# Sequence changes in a minibinder for a DUF192 protein

The target is a bacterial DUF192 domain-containing protein.

Target sequence: MRMARAVHLKTGEVFADQVGVATTFYQRTRGLLGRSAVKNGEGLYIPRCKSIHTFFMRFPIDILFLDKDHGVTRMIPCLVPFRIAVGPWPTCSVLELQCGTLGEGRFDMGDTISFLP

Starting binder, 78 residues: ETIEEIEKELEEEDEENPDFNKALNEAEGEFQAEMEKIAKLYESGNKKEAMKLAKALEKEMSSVMRKIYKKYGKPYEP

Co-folded model of the target and the binder:
Amino acid sequence: MRMARAVHLKTGEVFADQVGVATTFYQRTRGLLGRSAVKNGEGLYIPRCKSIHTFFMRFPIDILFLDKDHGVTRMIPCLVPFRIAVGPWPTCSVLELQCGTLGEGRFDMGDTISFLP
Amino acid sequence: ETIEEIEKELEEEDEENPDFNKALNEAEGEFQAEMEKIAKLYESGNKKEAMKLAKALEKEMSSVMRKIYKKYGKPYEP
Repeated sequence: MRMARAVHLKTGEVFADQVGVATTFYQRTRGLLGRSAVKNGEGLYIPRCKSIHTFFMRFPIDILFLDKDHGVTRMIPCLVPFRIAVGPWPTCSVLELQCGTLGEGRFDMGDTISFLP
Repeated sequence: ETIEEIEKELEEEDEENPDFNKALNEAEGEFQAEMEKIAKLYESGNKKEAMKLAKALEKEMSSVMRKIYKKYGKPYEP
């Protein structure tokens, strides 16, 4: 799986340094399913994705919904299992993160996420 | 390779395999619609029934996806 570092462009902070990029249909469909945990700094970026679900998850996750320019369209801190979440238009991708990564006030709506190798 | 280059490659792969991607997108859409119904059951307090339906849906989705991959000669990669 291709890996990236997620950067909060406004502050320059690398808030997740082990972000997998889901490029296959299987990776995009499964997301973080089947994992026992998401470690600090881990995440999954899911391109061409407007919705996610946590029905088979065993732990909560943080969610960023992003537009085509990687601007934040919706934030959901610590989404518990057995939920579905949909990004508002113009969402076209999703970044899944360890619960707690978003923290209080770390991100604002419309902030740009940059991805580095 | 930048994320933008990766995203462009994915777009090009989709364009090269239109019937396969159409089949996948149709299946994904049906799966999402069923999950929305199950989520409403869960939220309304029908948690046991919602969990039962969710497990059945996952099994059905796995079966449907394997059939699509086989039909178009694609490897099923975890």

All structures are predicted, and each change's effect is inferred from a computed score for the interface rather than measured.

## P78Q

The variant P78Q is level by the score with the starting design, which remains the reference. At the end of the binder's tail, proline packs against target Y26, whereas glutamine only grazes target T24. Binder Q32 also loses its hydrogen bond to target S51, so neither old contact seems essential.

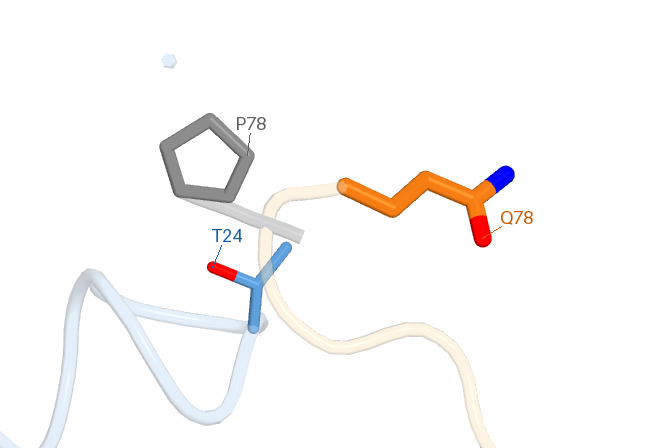
P78Q near target T24, with the old binder overlaid on the new pose; the old side chain is gray, the new one orange and target residues blue. Each close-up shows one of several predicted models, with close polar atoms joined by dashes; the discussion ignores those that don't recur across predictions.

## Y76F

Y76F leaves predicted affinity about the same and is not kept. Without its hydroxyl, this tail residue no longer rests steadily against target Y26, suggesting that the contact contributes little here.

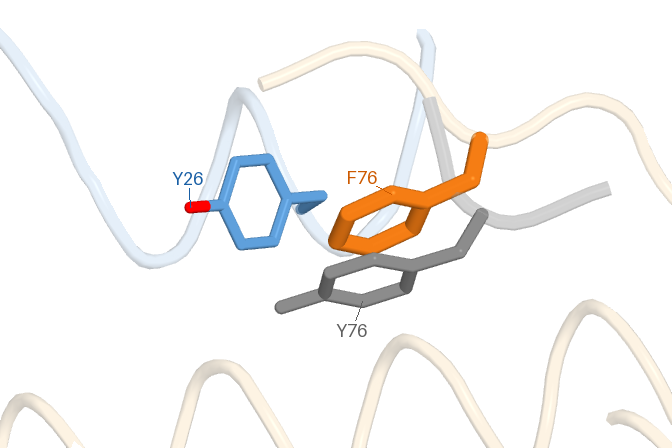
Y76F with target Y26.

## F31N

With F31N, the score hardly moves, and the reference stands. Neither the aromatic ring nor the small amide at this helix 2 position makes lasting contact with the target, which may explain the tolerance.

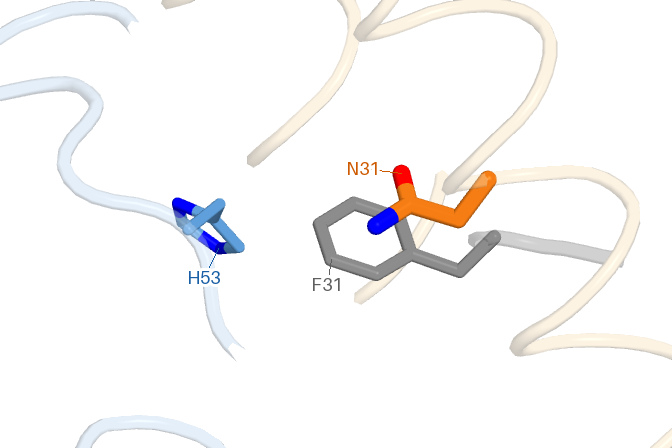
F31N with target H53.

## I6L and K47D

The variant carrying I6L and K47D is expected to be a weaker binder and is dropped. In the reference, I6 in helix 1 lies against target R2, while K47 in helix 3 is clear of the target. The variant cannot be placed reliably, so altered shape at position 6 and charge reversal at 47 both remain possible causes.

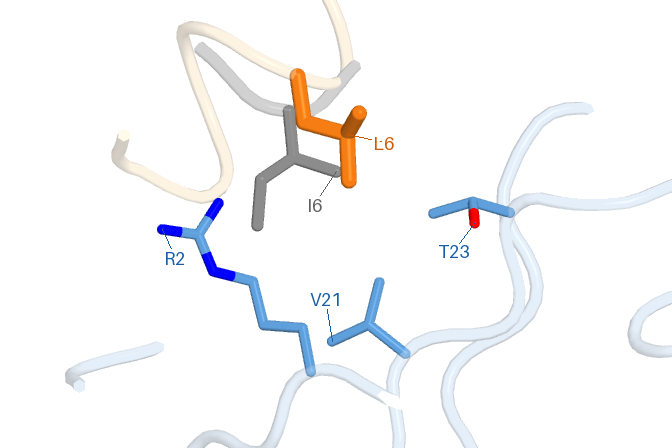
I6L with target R2, V21 and T23.

## E7Y

E7Y lowers predicted affinity and is discarded. The helix 1 glutamate hydrogen bonds to target Y45 and H70, and with tyrosine the binding position becomes uncertain. A bulky, neutral ring probably cannot replace a carboxylate that engages both partners.

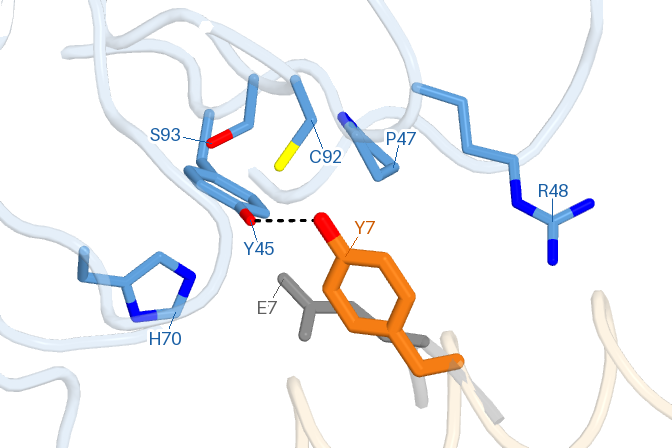
E7Y with target Y45, P47, R48 and H70.

## E7H, D14Q, M35S and Y42D

Together, E7H, D14Q, M35S and Y42D are inferior by the score and are set aside. They replace helix 1 residues that hydrogen bond to target Y45 and H70 and form a salt bridge with R48, plus helix 2 residues that cover target H53, I84 and F82. No dependable complex emerges, and the loss cannot be assigned to one change.

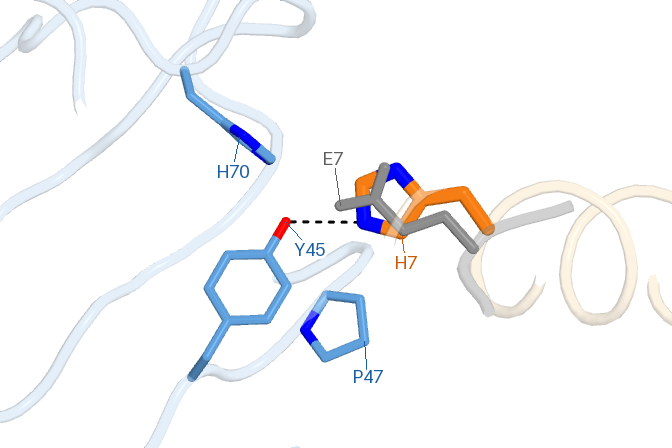
E7H with target Y45, P47 and H70.

## E11S, E28F and Q32N

Predicted affinity falls with E11S, E28F and Q32N, so the starting design stays. In the reference, E11 brushes target R48, E28 has no stable partner, and Q32 hydrogen bonds to target S51. That bond was already lost harmlessly with P78Q, and the variant's placement is too uncertain to reveal another cause.

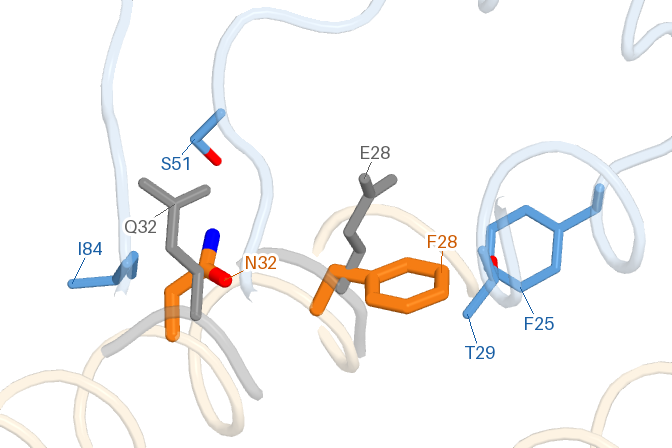
Q32N and E28F overlaid on the earlier design's pose, with target F25, T29, S51 and I84.

## D14E

D14E is superior by the score and becomes the reference. Both acids form a salt bridge from helix 1 to target R48, but glutamate's extra methylene may allow a better approach. Binder E11 now packs against R48 too, and binder A54 meets target F82, while the Q32 hydrogen bond disappears.

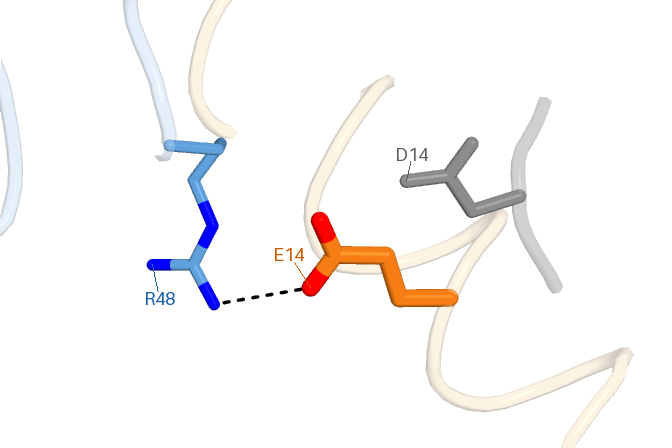
D14E with target R48.

## L24R, Q32I, A39S and P78Q

Combining L24R, Q32I, A39S and P78Q gives what is expected to be a stronger binder, and all four carry forward. In helix 2, I32 settles against target I84, which glutamine only skimmed, a sensible pairing of hydrophobic side chains. S39 retains alanine's contact with target F55 and adds a hydrogen bond to the F82 backbone. Q78 lies closer against target T24, and position 24 of the binder remains free of steady contacts. The gain belongs to the set, although P78Q alone was neutral.

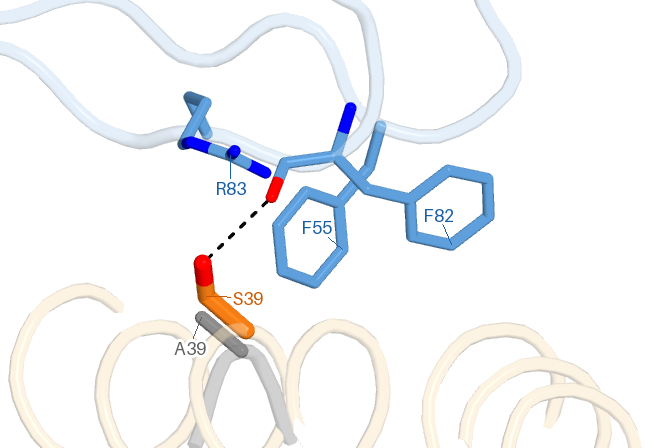
A39S with target F55, F82 and R83.

## I3V and M51K

Predicted affinity rises with I3V and M51K, making this variant the reference. The smaller valine in helix 1 keeps target Y45 and F115 but gives up A4 and V21, and binder I6 takes up V21. In helix 3, lysine packs against target F82 as methionine did, presumably through its hydrocarbon stem. These contacts do not clearly explain the gain.

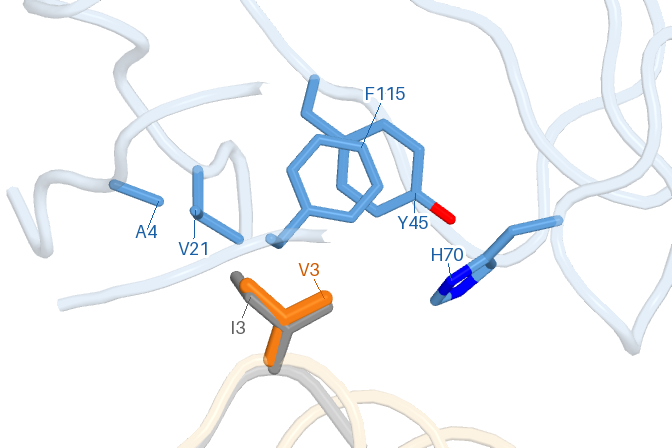
I3V with target A4, V21, Y45, H70 and F115.

## Y76M and E77N

The pair Y76M and E77N is superior by the score and is adopted. In the reference, Y76 rests on target F25 and E77 on T24. Now M76 packs against both F25 and Y26 and makes a backbone-to-backbone hydrogen bond with F25, while N77 contacts Y26. The flexible methionine may let the tail fit these rings more closely, though neither change is tested alone.

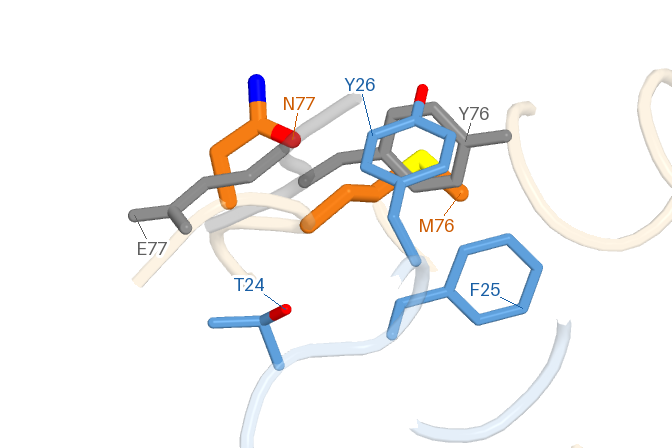
Y76M and E77N with target T24, F25 and Y26.

## G29D, M35A and R66K

G29D, M35A and R66K make little difference to predicted affinity and are not carried forward. In helix 2, D29 gains a salt bridge to target K50, while A35 keeps target F55 and I84 but loses H53, which binder F31 picks up. In helix 3, K66 gives up arginine's hydrogen bond to target Y26. Gains and losses may cancel.

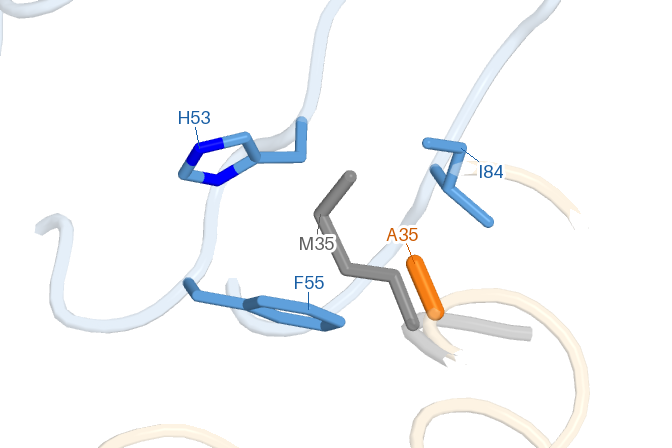
M35A with target H53, F55 and I84.

## S39A

Reverting with S39A gives a comparable score, so serine stays. Alanine still touches target F55 but cannot hydrogen bond to the F82 backbone. That bond appears dispensable here, which casts doubt on it as the source of the earlier gain.

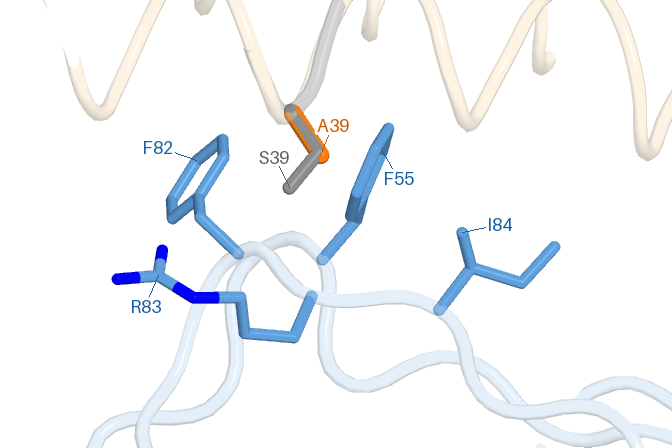
S39A with target F55, F82, R83 and I84.

## F20W, E58L and R66K

A variant with F20W, E58L and R66K has higher predicted affinity and takes over as the reference. In helix 3, leucine packs against target H53 and F56, where glutamate only grazed F56; a nonpolar side chain plausibly suits these rings better. K66 trades the hydrogen bond to target Y26 for packing against F25 and Y26. Neither residue at position 20 holds a target contact. The combined gain comes despite binder R24 approaching the like-charged target R28.

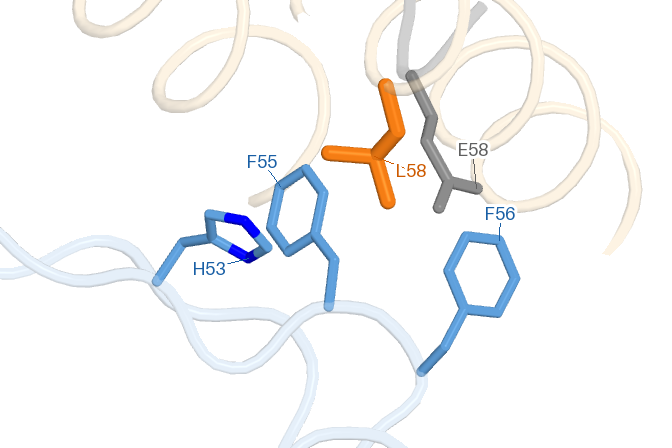
E58L with target H53, F55 and F56.

## I6M, A54F and M61S

I6M, A54F and M61S yield a variant that is inferior by the score and is not retained. M6 adds target T23 to R2 and V21, F54 adds target H53 to F55 and F56, and S61 loses a faint touch on H53. Meanwhile, binder S39 loses its contacts with target F55 and F82, and binder E36 leaves I84. The large ring at 54 may push helix 2 away, but the changes are not separated.

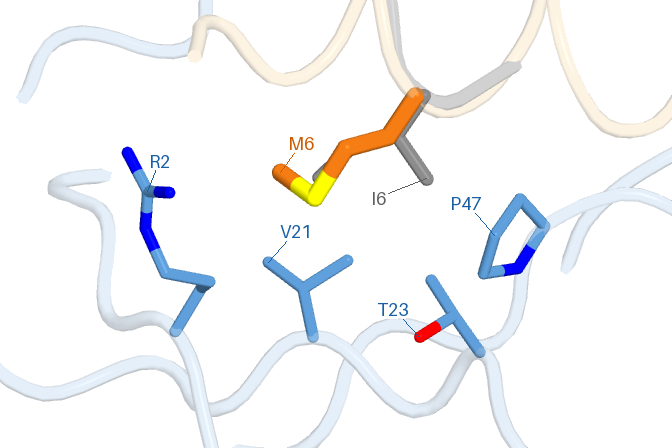
I6M with target R2, V21, T23 and P47.

## E14D and E16N

With E14D and E16N, the design is expected to be a weaker binder, and the reference holds. D14 keeps the salt bridge to target R48 but loses glutamate's packing against it. Position 16 stays off the target. Although E16N could contribute, this result mirrors D14E and supports the longer acid.

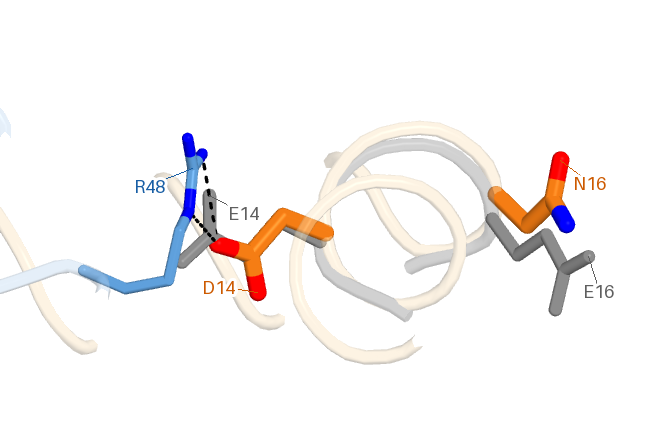
E14D and E16N with target R48.

## E36I and S63K

Predicted affinity is essentially unchanged by E36I and S63K, and neither is kept. Isoleucine in helix 2 rests on target I84 just as glutamate does, and position 63 in helix 3 has no steady partner either way. Binder R24 moves away from target R28 without evident benefit.

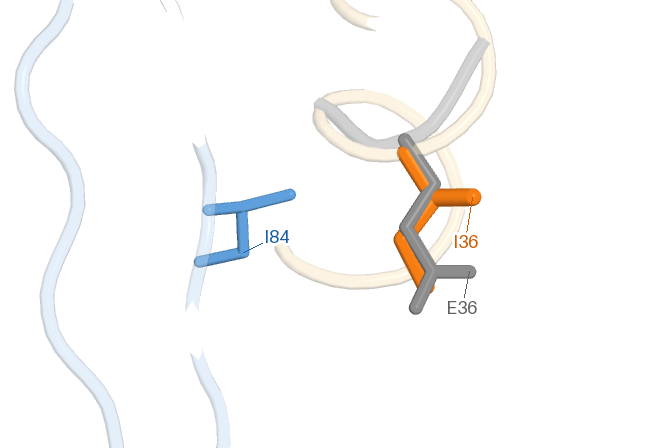
E36I with target I84.

## M35A and S62E

M35A with S62E ties with the reference by the score and is left out. Alanine again loses target H53 while binder F31 fills in, and E62 in helix 3 packs against target F25, which serine only brushed. Compensation by neighbors may explain why the smaller residue at 35 is tolerated.

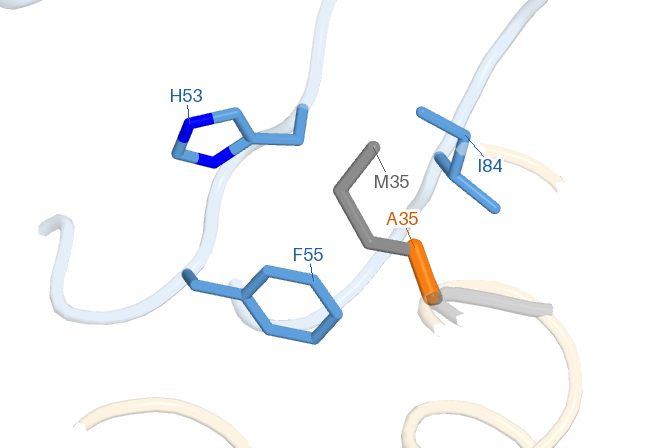
M35A with target H53, F55 and I84.

## The resulting design

The best design is the reference established by F20W, E58L and R66K. It also carries I3V, D14E, L24R, Q32I, A39S, M51K, Y76M, E77N and P78Q. It is far superior to the start by the score, and its interface is predicted with confidence.

Final sequence: ETVEEIEKELEEEEEENPDWNKARNEAEGEFIAEMEKISKLYESGNKKEAKKLAKALLKEMSSVMKKIYKKYGKPMNQ

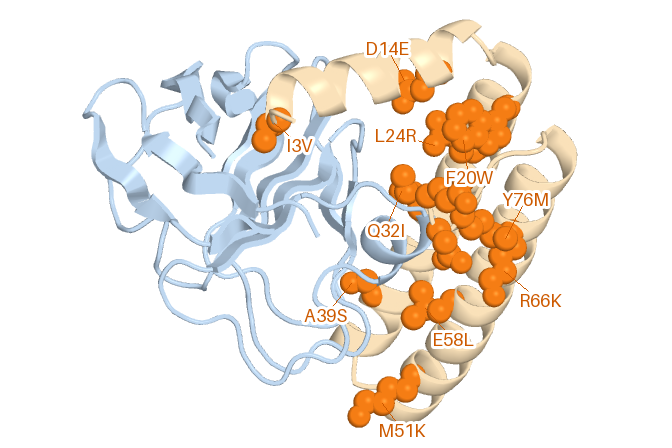
The final complex, with the target pale blue, the binder pale orange and side chains that differ from the start as orange spheres.

## What the predictions favor

Along helix 1, the predictions favor glutamate at 7 for target Y45 and H70, and glutamate over aspartate at 14 for target R48. These preferences have the most direct support. Aliphatic binder residues V3, I6 and L10 pack alongside, against target F115, V21 and P47.

The target surface around H53, F55, F56, F82 and I84 appears to want mostly nonpolar cover, supplied by binder I32, M35, I38, Y42 and L58, with small residues at 39 and 54. Binder E43 adds a salt bridge to target R83. Target F25 and Y26 are covered by binder M65, K66, Y69, M76 and N77, with the backbone at 76 hydrogen bonding to F25. Positions 35, 36 and 78 tolerate some variation, and many favored residues were tested only in groups.

Avoid tyrosine at 7 and shortening the acid at 14, and be cautious about replacing I6 or enlarging A54, changes seen only in inferior combinations. An added contact is not enough to raise predicted affinity, especially when packing is lost elsewhere.